The target is a winged helix-turn-helix transcriptional regulator from the Asgard group of archaea, possibly just one domain of the protein.

Target sequence: MIDPLNRKIVNILLEDSRTPYVTIAEKINRSESTVRQRISKLLEKGIIEKYTIQIDPAALGYNSVAYIGLNVESPKLLKVLRDLKKVEGIVTISTTTGDYMILCEIWAEDGVHLTKISEKIEEIDGVLEIRPSMILDKYYL

Starting minibinder, 64 residues: NEEEEEIEIILRLFENLFRLFPSPESEKLYKKFIKALEKGDIEEAARIYDELRNAYRRYRKKQQ

The site has two parts. On one side, a target loop carrying S74 and P75 leads into a helix bearing L77, L78 and R82. On the other, strand residues T95, T96 and M101 flank a loop running from T97 to Y100. The binder meets this surface with helices 1 and 3.

All structures here are computer models, and all binding effects are predicted from them, not measured. Each variant is built from, and compared with, the incumbent, the best design so far. Replacements are always in the binder, and their contact partners are always in the target.

## Variant 1

R47->Y + Y49->I + R53->L alters helix 3. R47 rests on P75, and Y49 on L77 and M101. R53 hydrogen-bonds to the backbone of T96, G98 and Y100 while touching T97 and M101. Predicted affinity is sharply down. No reliable binding pose emerges, plausibly because leucine cannot supply arginine's hydrogen bonds, though all three replacements may contribute.

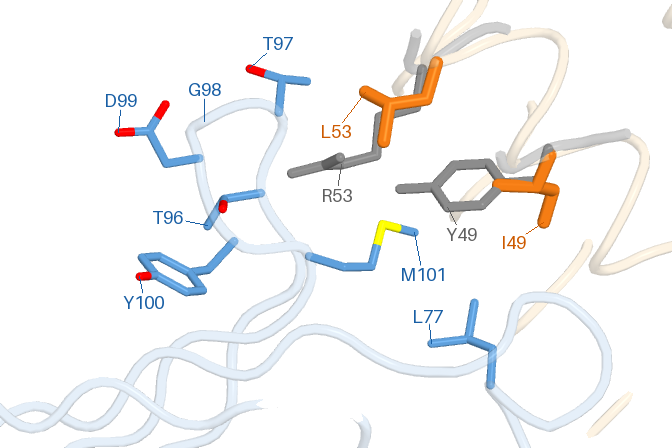
R53->L and Y49->I beside target L77 and T96 to M101, with old side chains gray, new ones orange and target residues blue. Dashes in these pictures mark polar contacts in a single prediction; the discussion ignores those that don't recur across predictions.

## Variant 2

In S26->G + A46->L, helix 2's S26 has no lasting target contact, while helix 3's A46 sits against P75. Engagement will likely be impaired. L46 touches P75 and L77, but the binder loses E2's salt bridge to R82, I42's contact with L78 and R53's with T97. Leucine may shift the docking, or glycine may loosen helix 2.

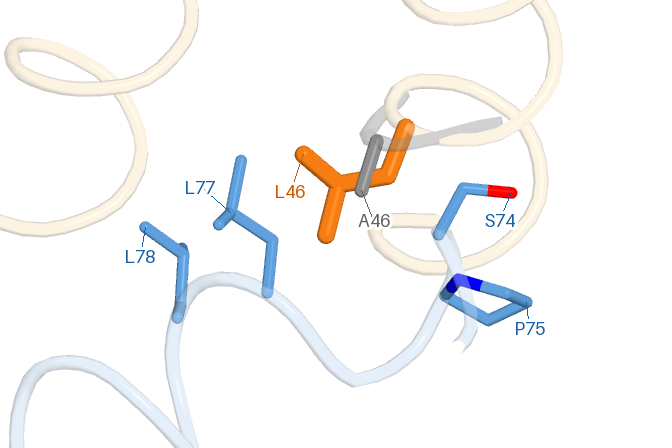
A46->L near target S74, P75, L77 and L78.

## Variant 3

E6->L + L13->Y + R53->W replaces the loop-binding arginine and two helix 1 residues: E6, which touches L78 and salt-bridges R82, and L13, which touches T95. The thing to know is that this greatly weakens the predicted interaction. The binder finds no convincing placement, perhaps because polar anchors vanish on both sides of the site.

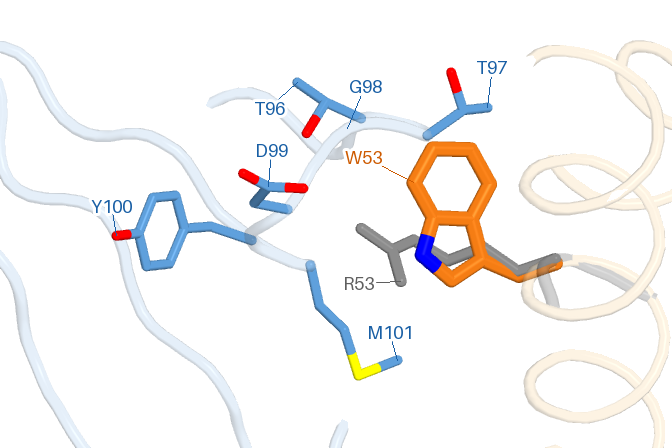
R53->W, overlaid on the incumbent's pose, with target T96 to M101.

## Variant 4

E6->K + R57->M changes R82's partner E6 and helix 3's R57, which bonds to the T97 and G98 backbone and salt-bridges D99. The modelled hold is much looser, and the pose is uncertain. Lysine probably repels R82, and methionine cannot reproduce arginine's polar contacts.

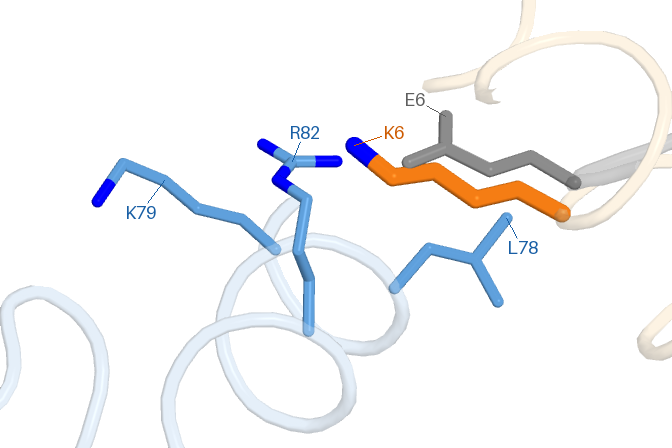
E6->K, overlaid on the incumbent's pose, with target L78, K79 and R82.

## Variant 5

L13->Y + L17->N concerns helix 1, where L13 meets T95 and L17 only grazes T97. Predicted engagement wanes steeply. Without a dependable pose the cause is unclear, but tyrosine may be too bulky beside T95, and asparagine is a poor helix former.

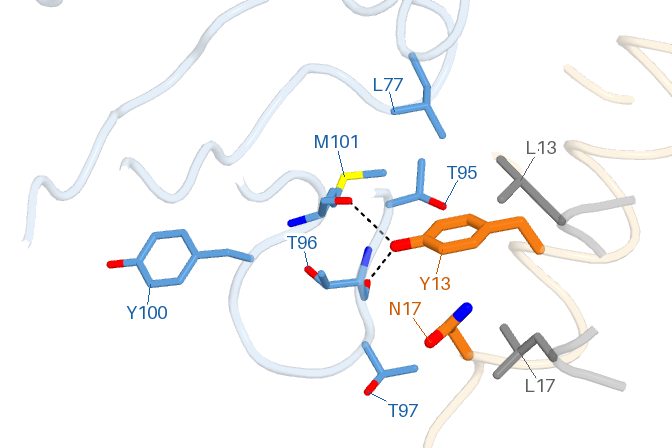
L13->Y and L17->N near target L77, T95, T97 and M101.

## Variant 6

In R47->Y + D50->E, the old arginine touches P75 and the old aspartate hydrogen-bonds to S74. Computed affinity is far down. Y47 touches S74 and P75, and E50 keeps the hydrogen bond, yet A46 loses P75, R53 loses T97 and R57 loses its D99 salt bridge. The new side chains may keep local contacts by displacing the rest of helix 3.

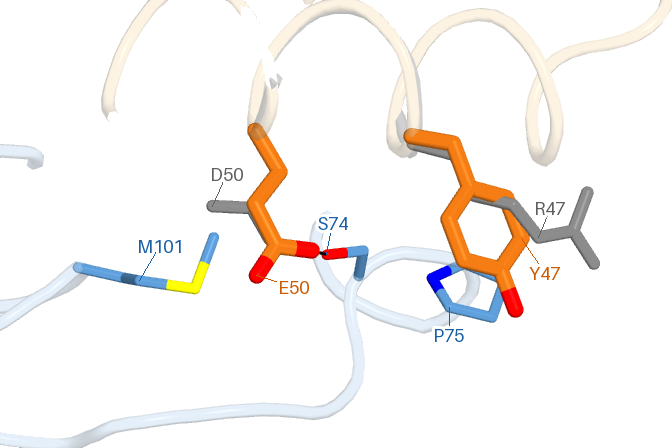
D50->E and R47->Y with target S74, P75 and M101.

## Variant 7

E6->Q + R53->H exchanges the residues that bridge to R82 and bond to the backbone around G98. If the binder takes these on, its engagement will likely be severely impaired. No trustworthy pose results. Glutamine lacks the charge for a salt bridge, and histidine is probably too short to span the loop.

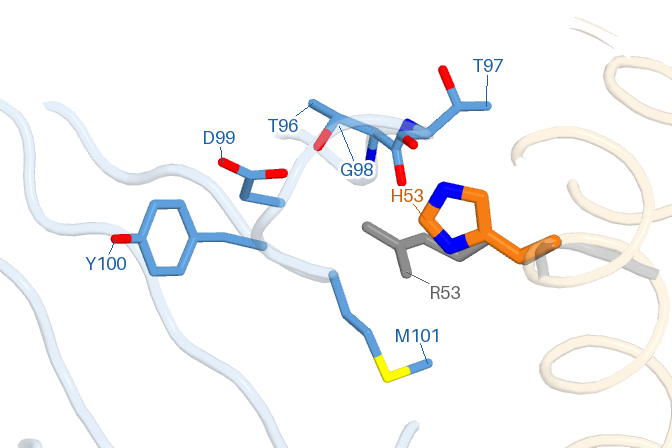
R53->H, overlaid on the incumbent's pose, with target T96 to M101.

## Variant 8

In E5->D + A46->H + R47->F, helix 1's E5 merely brushes K85, while A46 and R47 lie against P75. The combination strongly weakens the modelled interaction and leaves the docking unresolved. Two rigid rings may be hard to accommodate beside the proline.

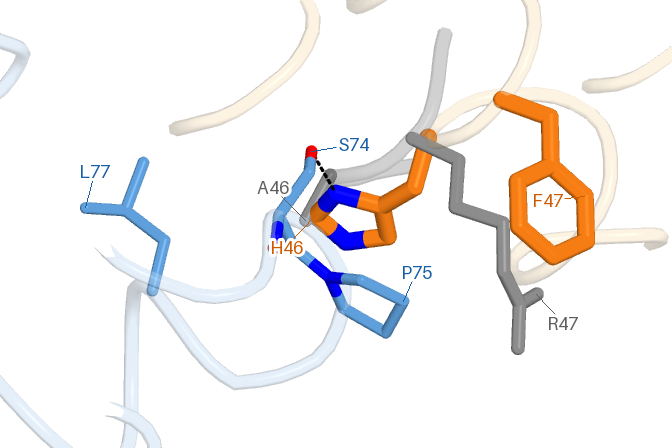
A46->H and R47->F near target S74, P75 and L77.

## Variant 9

L13->N + A46->F + R57->N alters the partners of T95, P75 and the T97 to D99 stretch, respectively. The predicted hold is far looser. N13 hydrogen-bonds to T95, F46 moves onto L77 and L78, and N57 reaches only G98. Meanwhile I10 and I42 leave L78, and R47 leaves P75. The new hydrogen bond apparently cannot repay the lost packing and salt bridge.

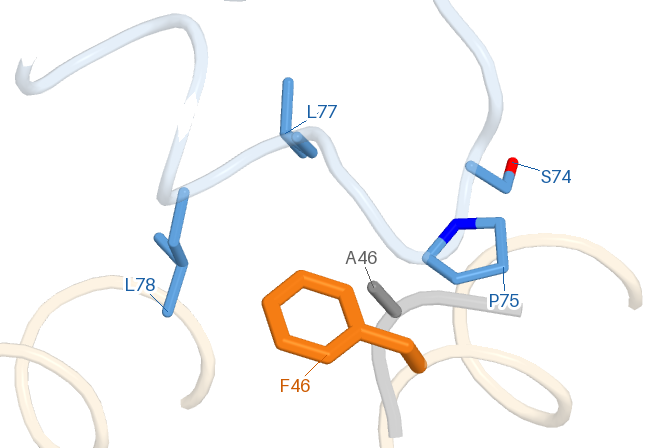
A46->F with target S74, P75, L77 and L78.

## Variant 10

L13->F + Y56->Q replaces the leucine on T95 and the helix 3 tyrosine on T97. Computed engagement falls away sharply, with no settled pose. This is again consistent with an aromatic ring crowding position 13, although losing Y56's ring could also matter.

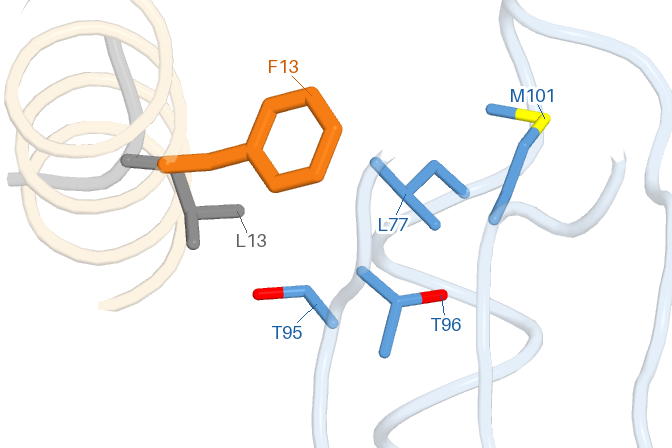
L13->F near target L77, T95, T96 and M101.

## Variant 11

E2->Q + E6->D changes two helix 1 glutamates that salt-bridge R82, with E6 also touching L78. Predicted affinity is up, and this variant succeeds the starting design as the incumbent. Q2 still lies against R82 without a salt bridge, while D6 keeps both partners. One short acid may suit R82 better than two competing ones, though the contacts do not establish this.

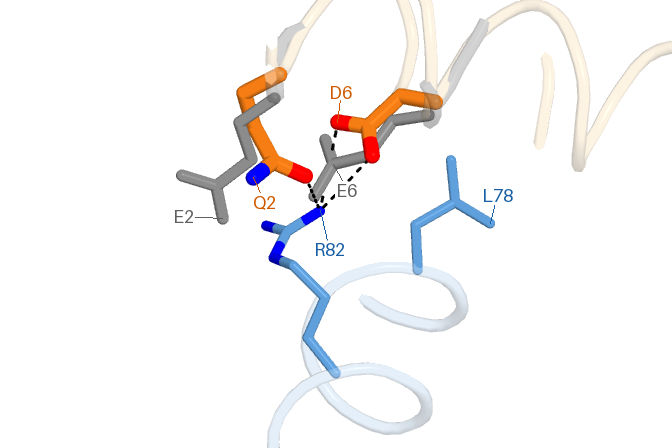
E6->D and E2->Q with target L78 and R82.

## Variant 12

In L13->Q + L52->G, L13 touches T95, and helix 3's L52 has no consistent partner on the target. Engagement is expected to be badly impaired. Q13 still meets T95, but R57's bridge to D99 disappears. Glycine may destabilize helix 3, and a polar residue may fit position 13 poorly.

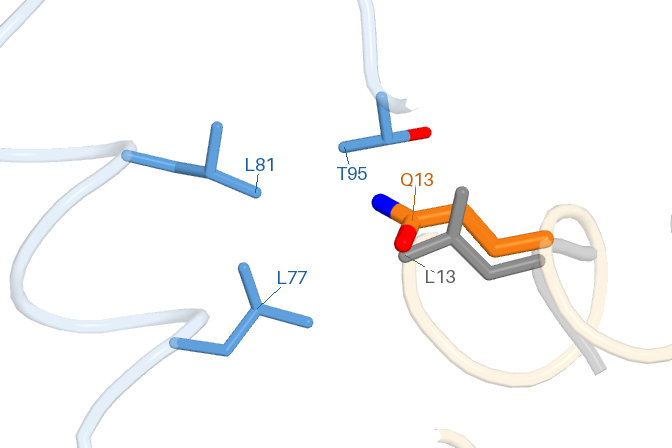
L13->Q near target L77, L81 and T95.

## Variant 13

E43->K + D50->E + R53->E runs along helix 3, through the partners of P75, S74 and the backbone around G98. The main point is a large weakening of the predicted interaction. No credible pose remains. Glutamate at 53 cannot donate hydrogen bonds to backbone carbonyls and may be repelled by D99.

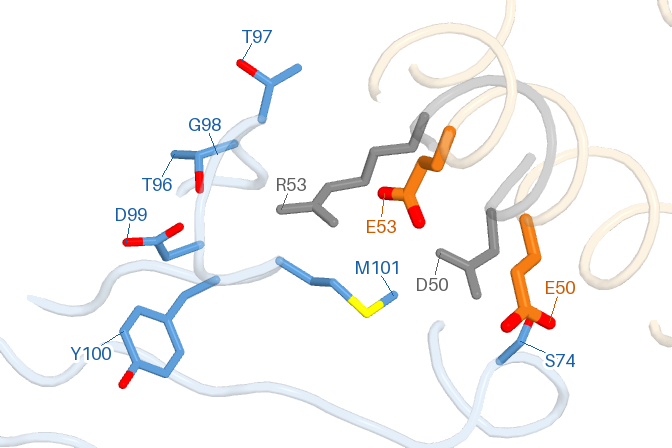
R53->E and D50->E with target S74 and T96 to M101.

## Variant 14

D6->E + Y56->F lengthens the acid on L78 and R82 and removes the hydroxyl from the ring on T97. The computed hold is looser. Both positions keep their partners, but R53 loses T97 and R57 loses its bridge to D99. Either replacement could have nudged helix 3 relative to the loop.

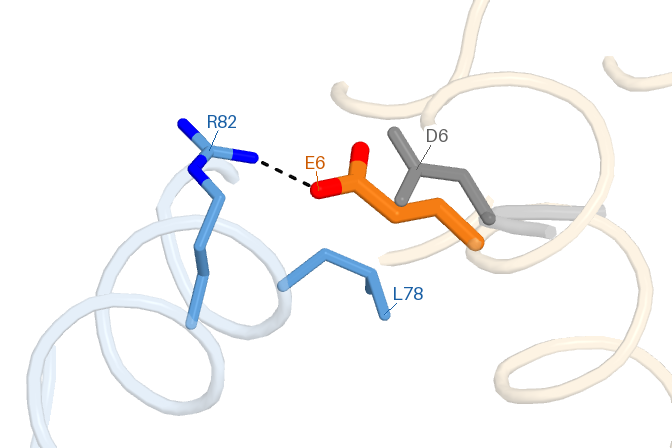
D6->E with target L78 and R82.

## Variant 15

I9->E + I42->V changes isoleucines in helices 1 and 3 that both touch L78. Predicted engagement persists about unchanged, and the incumbent stays. Both new residues still reach L78, suggesting that valine and the aliphatic stem of glutamate provide enough nonpolar surface here.

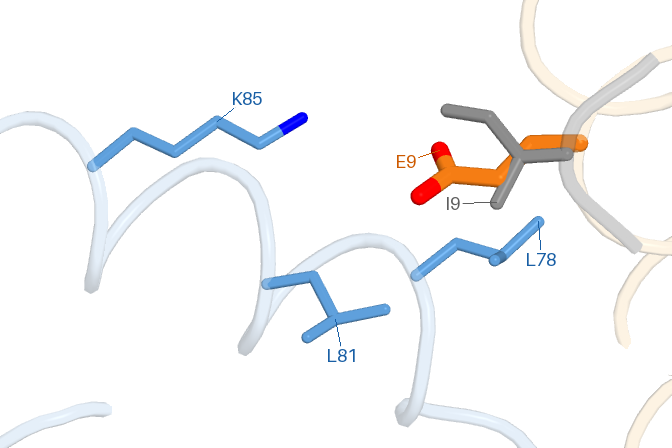
I9->E near target L78, L81 and K85.

## Variant 16

E43->D + R47->E alters two residues resting on P75. Modelled affinity is down. Both still touch P75, so the contacts do not explain the drop. One possibility is that a favorable charge pair within helix 3 becomes a repulsive one.

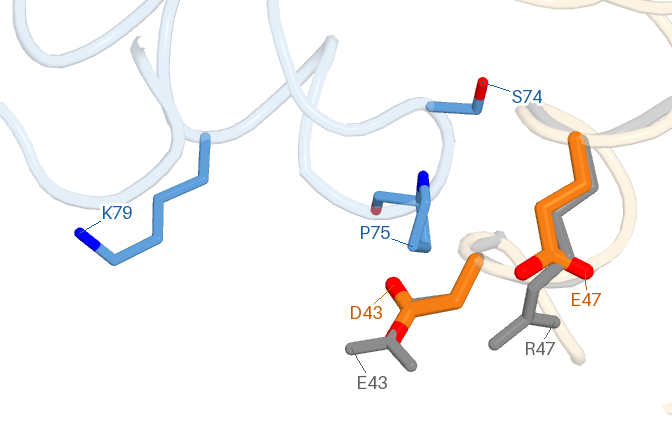
R47->E and E43->D with target S74, P75 and K79.

## Variant 17

D6->E + R57->V changes the acid bridging to R82 and the arginine engaging T97, G98 and D99. Engagement will likely be greatly impaired. E6 keeps its partners, but V57 only skims T97. Variant 14 shares D6->E and suffers less, which points to R57's polar contacts as the additional cost.

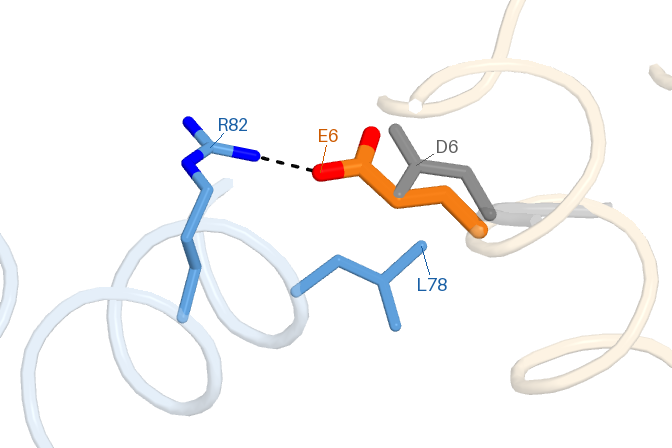
D6->E beside target L78 and R82.

## Variant 18

Q2->H + L13->I + A46->Q replaces residues touching R82, T95 and P75, respectively. Together they strengthen the predicted interaction, and the variant becomes the incumbent. H2 hydrogen-bonds to R82, and I13 stays on T95. Q46 bonds to the backbone of P75, L77 and L78 while lying against P75 and L78.

An amide can both donate and accept hydrogen bonds, which suits the exposed backbone at the start of a helix. That may outweigh the loss of I42's contact with L78, R53's with T97 and R57's bridge to D99, although Q46's share is not isolated.

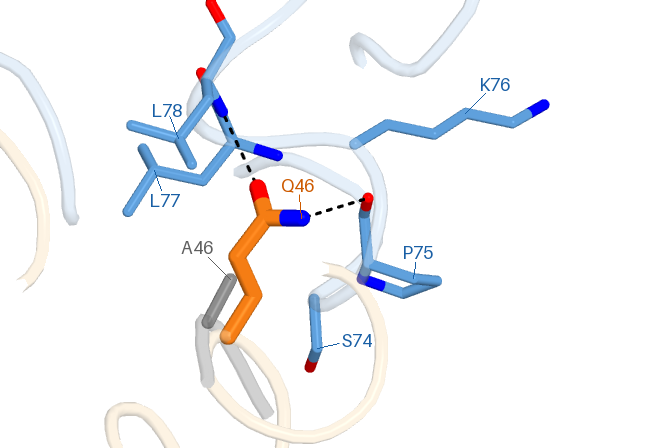
A46->Q with target S74 to L78.

## Variant 19

H2->E + Q46->A + D50->Q changes the residues hydrogen-bonded to R82, the backbone around L77, and S74. The predicted hold is looser. E2 salt-bridges R82 and I42 regains L78, but A46 only touches P75, and Q50 meets S74 without bonding. The lost hydrogen bonds probably matter more than the recovered contacts.

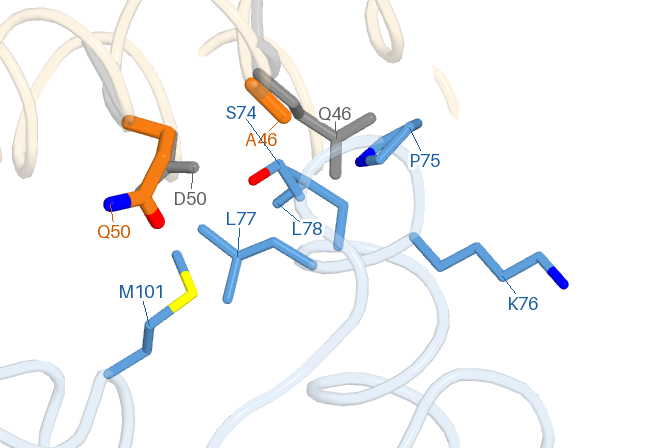
Q46->A and D50->Q with target S74 to L78 and M101.

## The final design

The best design is variant 18, which differs from the start by E2->H + E6->D + L13->I + A46->Q. It is predicted to bind far better than the starting design, and its interface is modelled with confidence.

Final sequence: NHEEEDIEIILRIFENLFRLFPSPESEKLYKKFIKALEKGDIEEAQRIYDELRNAYRRYRKKQQ

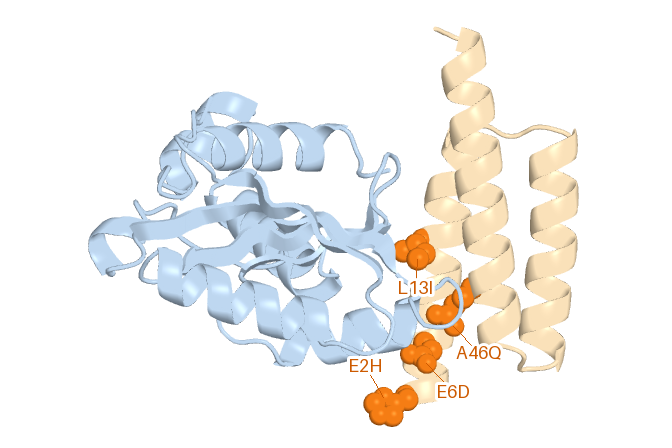
The final complex, with the target pale blue, the binder pale orange and side chains that differ from the start as orange spheres.

## What this target wants

Every variant combines replacements, so preferences at single positions are inferences. On binder helix 3, the predictions favor side chains that hydrogen-bond to target backbone: glutamine at 46 for the start of the L77 helix, and arginines at 53 and 57 for the loop around G98. They also favor keeping D50 on S74, E43 and R47 on P75, Y49 on L77 and M101, and Y56 on T97.

On helix 1, they favor aspartate at 6 and a neutral polar residue at 2 facing R82, with a branched aliphatic residue at 13 against T95. Isoleucines 9 and 10 cover L78, although glutamate at 9 is tolerated alongside valine at 42.

The predictions argue against aromatic or polar residues at 13, rings at 46 or 47, leucine at 46, removal of the acid at 6, glycine within the helices, and giving up either arginine on the target's loop.